The target is a bacterial thioredoxin: MKVLNQDEIKNVMSSGSGIVYFGAPWCKDCKFAKPILEELEKAYLNINFYDVNVDDSEGVRDEYAIRHIPTIFYLKDGKEIYDRVVEPRSKSSIEEGIKKLM

The starting nanobody, numbered sequentially along its chain, is: EVQLVESGGGLVQPGGSLTLSCAASGFKIYLYNTAWYRQAPGKKRELVAGIDARGSTKYMDSVKGRFTISRDNAKNSVYLQMNSLRAEDTAVYYCATEASYGFDIGKDEDDYDLWGQGTLVTVSS

Every structure and outcome described here is predicted by computation, and none is measured.

The first variant makes the replacement Tyr32→Glu in CDR1, where the tyrosine lies against target Trp26 and Asp55 and hydrogen-bonds to the latter. Computed binding goes down sharply, and the starting design is retained. The variant has no reliable pose, but it probably suffers both from losing the ring and from bringing a negative charge toward the target's aspartate.

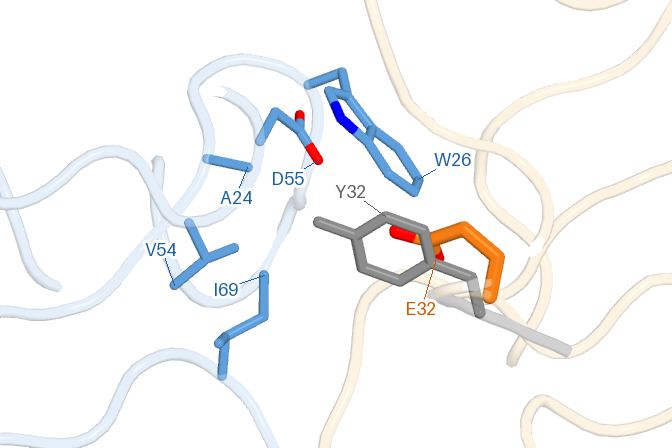
Tyr32→Glu is laid onto the earlier pose, with the old side chain gray, the new one orange, and target Ala24, Trp26, Val54, Asp55 and Ile69 blue. Dashes in these pictures mark polar contacts in a single prediction; the discussion ignores those that don't recur across predictions.

Ser100→Arg and Tyr112→Phe come together in CDR3. The serine hydrogen-bonds to target His68, while the tyrosine only grazes target Lys28. By the score the variant is level with the starting design, and it is not adopted. Arg100 rests against the histidine instead of hydrogen-bonding to it, Phe112 forms a backbone hydrogen bond to target Lys28, and binder Tyr101 loses its packing with target Ile66. These gains and losses may simply cancel.

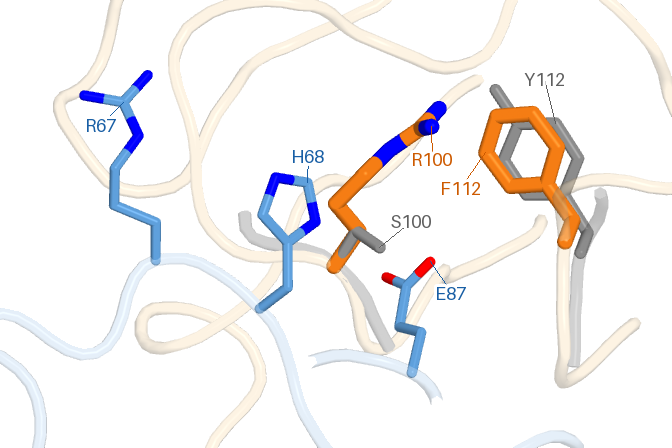
Ser100→Arg and Tyr112→Phe are shown with target Arg67, His68 and Glu87.

The next variant combines Tyr101→Trp and Phe103→Lys, also in CDR3. Tyr101 contacts target Arg61, Ile66 and Arg67 and hydrogen-bonds to the backbone of the latter two, whereas Phe103 merely brushes Arg67. The pair is expected to help, and this becomes the best design so far. Trp101 keeps the tyrosine's interactions and also reaches target His68 and Ile69. Lys103 makes no lasting contact, and the backbone of binder Tyr112 gains a hydrogen bond to target Lys28. Broader packing by the larger ring is a plausible cause, although the two replacements cannot be credited separately.

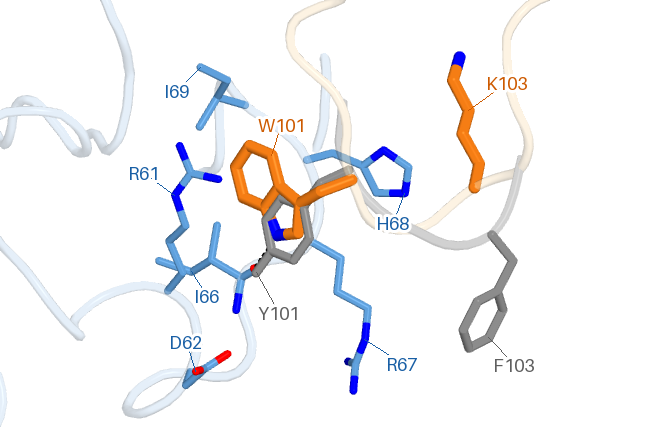
Tyr101→Trp and Phe103→Lys are shown with target Arg61, Asp62 and Ile66 through Ile69.

In CDR1, Lys28→Asn is paired with Tyr32→Met. The binder's Lys28 forms a salt bridge with target Glu58, and Tyr32 engages target Trp26 and Asp55. This variant is far inferior by the score and is discarded. It cannot be placed on the target with confidence. Asparagine lacks the charge for a salt bridge and methionine lacks the tyrosine's ring and hydroxyl, so either or both could be responsible.

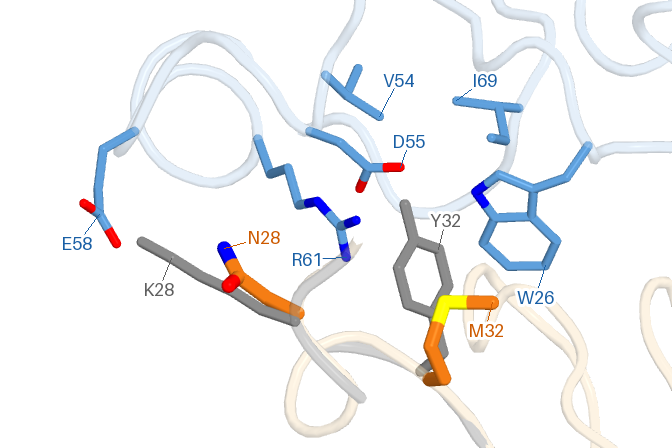
Lys28→Asn and Tyr32→Met are laid onto the earlier pose near target Trp26, Asp55, Glu58 and Arg61.

Ile29→Arg and Trp101→Met alter two loops at once. Ile29, in CDR1, has no persistent contact with the target, while Trp101 spans target Arg61 and the loop from Ile66 to Ile69. Together they are expected to hurt greatly, and the variant is dropped. No dependable pose emerges, so the contacts cannot show which replacement is at fault.

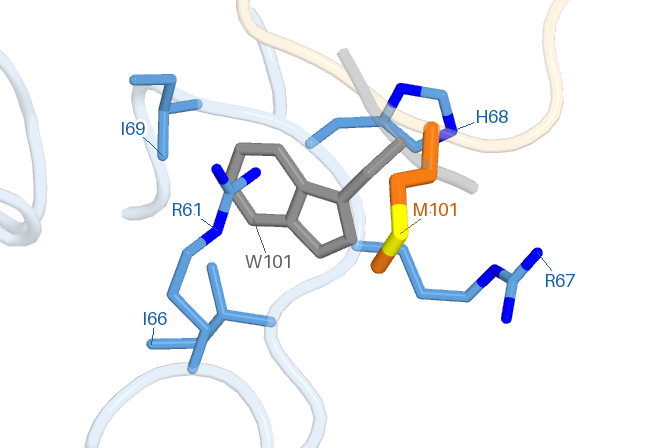
Trp101→Met is shown with target Arg61 and Ile66 through Ile69.

The same tryptophan changes in Trp101→Thr, accompanied by Gly102→Gln at a residue that scarcely meets target Arg67. Computed binding goes down, and neither replacement is kept. Thr101 makes only a hydrogen bond to the backbone of target Arg67. Gln102 leans on target His68, and binder Phe27 gains contact with target Asp55. These additions apparently fail to make up for the packing that the short, polar threonine gives up, though losing the flexible glycine may also matter.

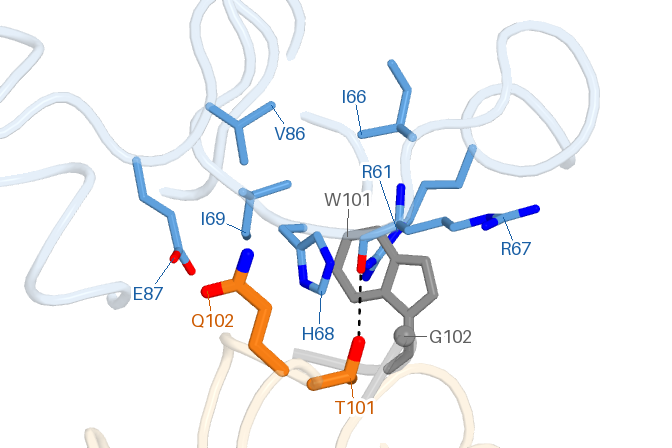
Trp101→Thr and Gly102→Gln are shown with target Arg61, Ile66 through Ile69, Val86 and Glu87.

Glu98→Asp shortens a CDR3 side chain that has only marginal contact with target Trp26. The result is far inferior by the score, so the glutamate stays. Asp98 has no stable contact, binder Ala99 no longer meets target Ile69, and Trp101 loses its hydrogen bonds to the backbone of target Ile66 and Arg67. Losses among the neighbours suggest that Glu98 helps hold CDR3 in shape, a role for which the same charge on a shorter side chain is not enough.

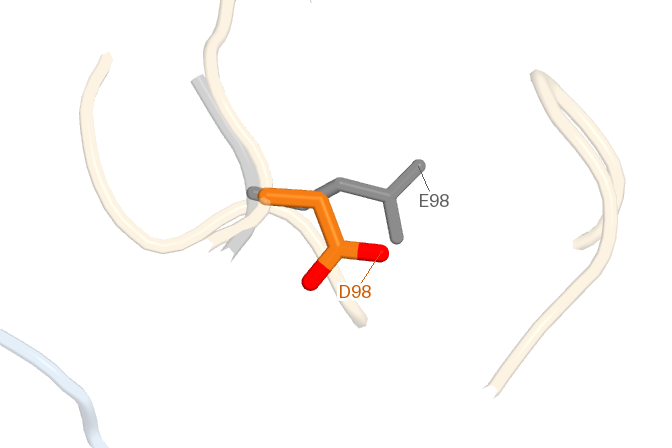
Glu98→Asp is shown with no target residue close enough to draw.

Tyr32→Asn puts a small amide in place of the ring that contacts target Trp26 and Asp55. Computed binding falls steeply, and the tyrosine is retained. No trustworthy pose is obtained. Since asparagine is neutral, charge repulsion cannot explain every loss at this position. A likelier common cause is that none of the substitutes offers aromatic packing together with a far-reaching hydroxyl.

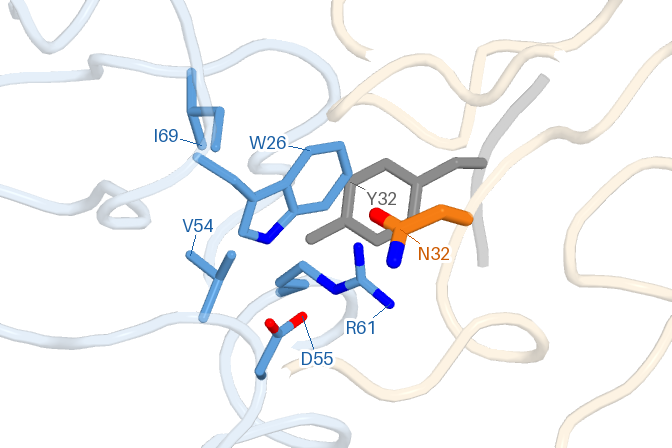
Tyr32→Asn is shown with target Trp26, Val54, Asp55, Arg61 and Ile69.

Asp113→Met changes a CDR3 residue that sits against target Trp26, Cys27 and Lys28 and hydrogen-bonds to that lysine's backbone. The replacement is expected to hurt severely and is set aside. The modelled complex is too uncertain for its contacts to be read. A short carboxylate is a good acceptor for a backbone amide, and the longer, nonpolar methionine presumably cannot fill that role.

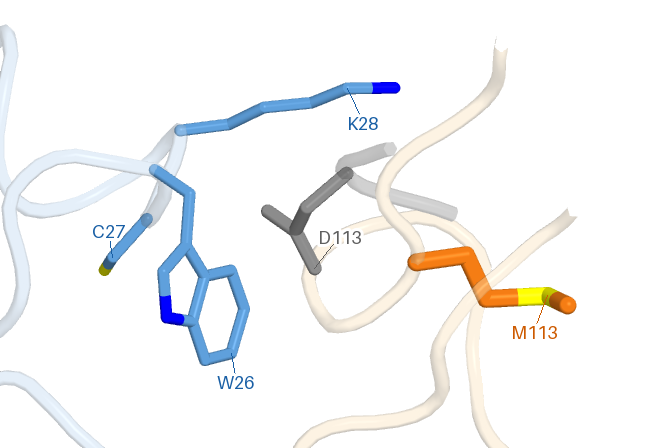
Asp113→Met is shown with target Trp26, Cys27 and Lys28.

Trp101→Met is now made alone, removing the ring that covers target Arg61 and Ile66 through Ile69. Computed binding goes up, making this the best design so far. Met101 touches target Val54, Ile66 and Arg67 and preserves the main-chain hydrogen bond with Arg67, while binder Leu31 loses its backbone hydrogen bond to target Arg61. A flexible hydrophobic chain that reaches the valine may fit better than a broad, rigid ring. The earlier loss with Met101 therefore points to Ile29→Arg, alone or in combination with it.

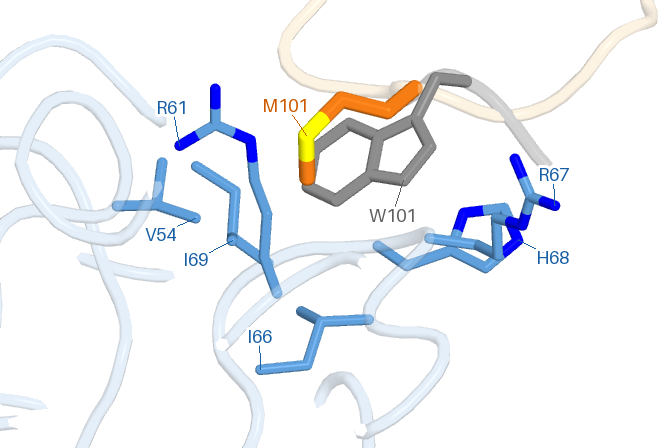
Trp101→Met is shown with target Val54, Arg61 and Ile66 through Ile69.

Another variant joins Ile29→Leu, at a position without regular target contact, to Met101→Trp, where the methionine lies against target Val54, Ile66 and Arg67. It is inferior by the score and is not carried forward. Leu29 likewise makes no regular contact. Trp101 recovers its wide packing but does not reach the valine or keep the main-chain bond with target Arg67. In CDR1, Leu31 regains its bond to target Arg61 and Tyr32 gains packing with target Asp55, but binder Lys28 loses its hold on that aspartate. This agrees with a preference for methionine at 101, although Leu29 may contribute.

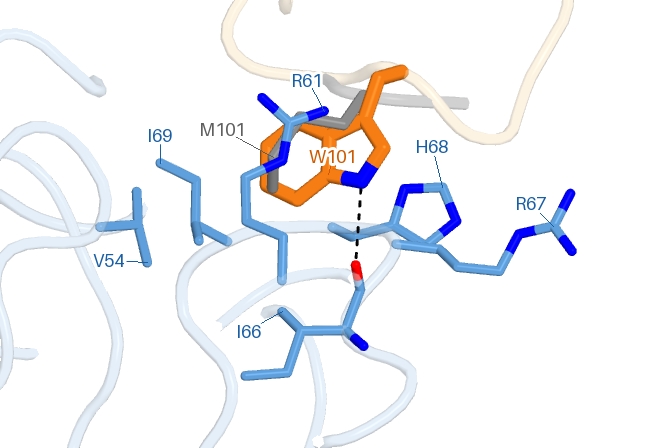
Met101→Trp is shown with target Val54, Arg61 and Ile66 through Ile69.

Met101→Glu introduces a charge where the methionine meets target Val54, Ile66 and Arg67. There is a large drop in computed binding, so Met101 remains. Glu101 keeps the main-chain bond and forms a salt bridge with target Arg67, but it leaves the valine and isoleucine and lies near the negative charge of target Asp62. Binder Lys28 again lets go of target Asp55, while Tyr32 gains packing there and binder Ser100 hydrogen-bonds to target Glu87. Repulsion and lost hydrophobic contact seem to outweigh the new polar interactions.

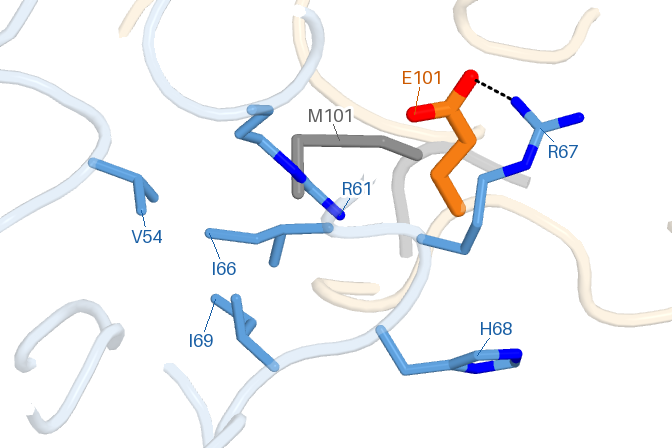
Met101→Glu is shown with target Val54, Arg61 and Ile66 through Ile69.

Leu31→Ile moves the branch point of a CDR1 side chain that now rests on target Asp55 and Arg61. The variant is superior by the score and becomes the best design so far. Ile31 keeps both contacts and adds target Val54, although binder Met101 slips away from target Ile66. Branching closer to the backbone probably presents nonpolar surface to the valine more effectively.

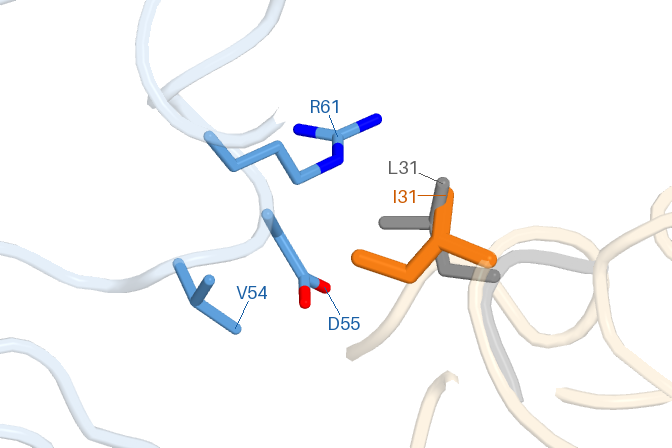
Leu31→Ile is shown with target Val54, Asp55 and Arg61.

Ile31→Asn exchanges that isoleucine, which contacts target Val54, Asp55 and Arg61, for a polar residue. This is expected to hurt a great deal, and the isoleucine is kept. Asn31 only skims those residues, and binder Tyr32 also loses contact with the valine. A new hydrogen bond from binder Lys28 to the backbone of target Ser57 does not appear to compensate, which supports the inference that position 31 needs well-fitted hydrophobic packing.

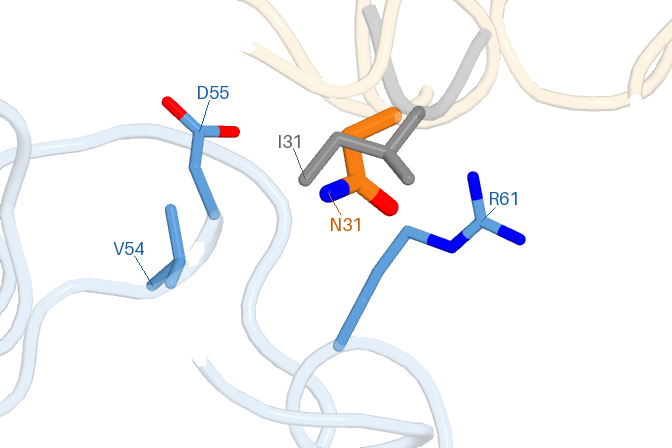
Ile31→Asn is shown with target Val54, Asp55 and Arg61.

In CDR2, Ser56→Gly removes a side chain that has no consistent contact with the target. Computed binding is essentially unchanged, and the serine stays. The glycine makes no such contact either, which probably explains the indifference.

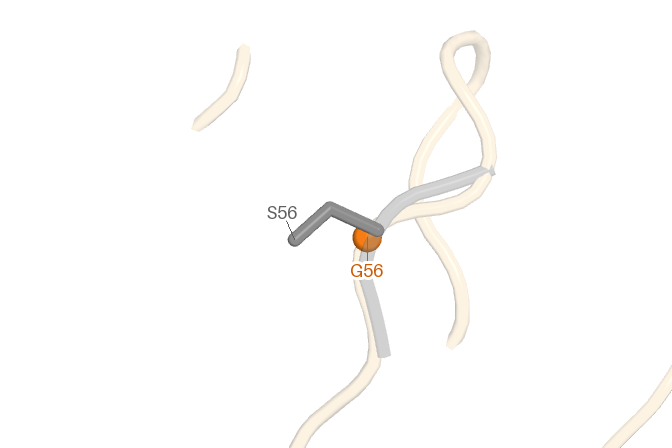
Ser56→Gly is shown with no target residue close enough to draw.

Thr97→Ile changes a CDR3 residue that lies against target Trp26. By the score this variant is inferior, and it is not adopted. Ile97 still touches the tryptophan, but backbone hydrogen bonds are lost between binder Gly102 and target Arg67 and between binder Tyr112 and target Lys28. The extra bulk or the missing hydroxyl may shift the loop.

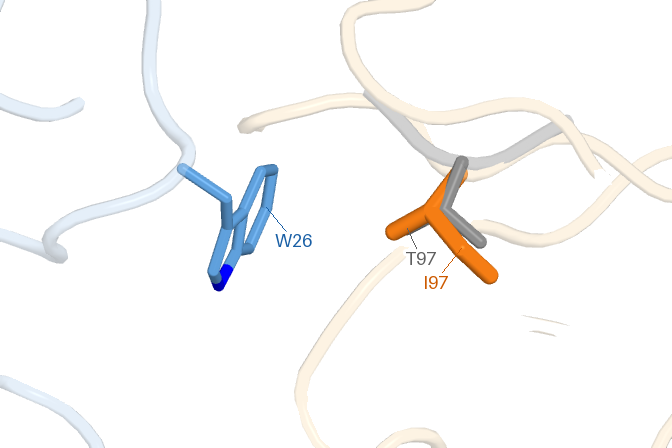
Thr97→Ile is shown with target Trp26.

The best design overall carries Leu31→Ile, Tyr101→Met and Phe103→Lys. It is far superior to the starting design by the score, and its interface is predicted with moderate confidence. Its sequence is: EVQLVESGGGLVQPGGSLTLSCAASGFKIYIYNTAWYRQAPGKKRELVAGIDARGSTKYMDSVKGRFTISRDNAKNSVYLQMNSLRAEDTAVYYCATEASMGKDIGKDEDDYDLWGQGTLVTVSS

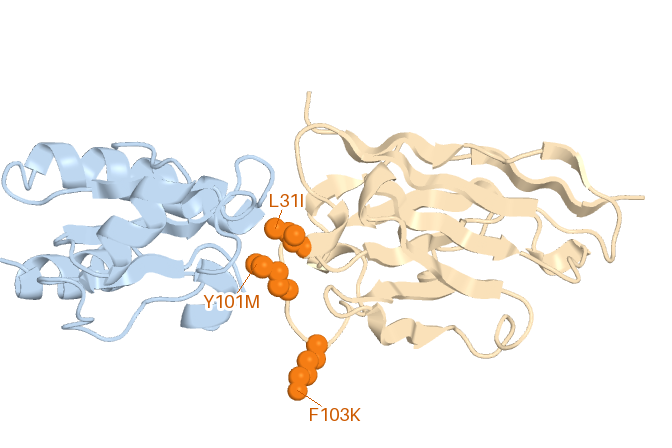
The whole final complex is shown with the target pale blue, the binder pale orange, and the side chains that differ from the start as orange spheres.

The predictions favor a binder that surrounds target Trp26, here with Val2, Phe27, Tyr32, Thr97, Ala99 and Asp113. Among the residues tried, they prefer tyrosine at binder position 32, where it combines packing with a hydrogen bond to target Asp55, and aspartate at 113, where it bonds to the backbone of target Lys28. Around target Val54 they favor hydrophobic side chains whose shape seems to count for more than their size, namely isoleucine at binder position 31 and methionine at 101. They also favor keeping binder Thr97 and Glu98, which appear to position CDR3 for its backbone hydrogen bonds with target Arg67. Lys103 is compatible with this interface, but its own contribution is unresolved. The predictions argue against replacing Tyr32, placing a polar residue at 31, bringing an acid at 101 near target Asp62 and, less certainly, placing arginine at 29. They also warn against treating a lightly contacting CDR3 residue as free to change, even conservatively.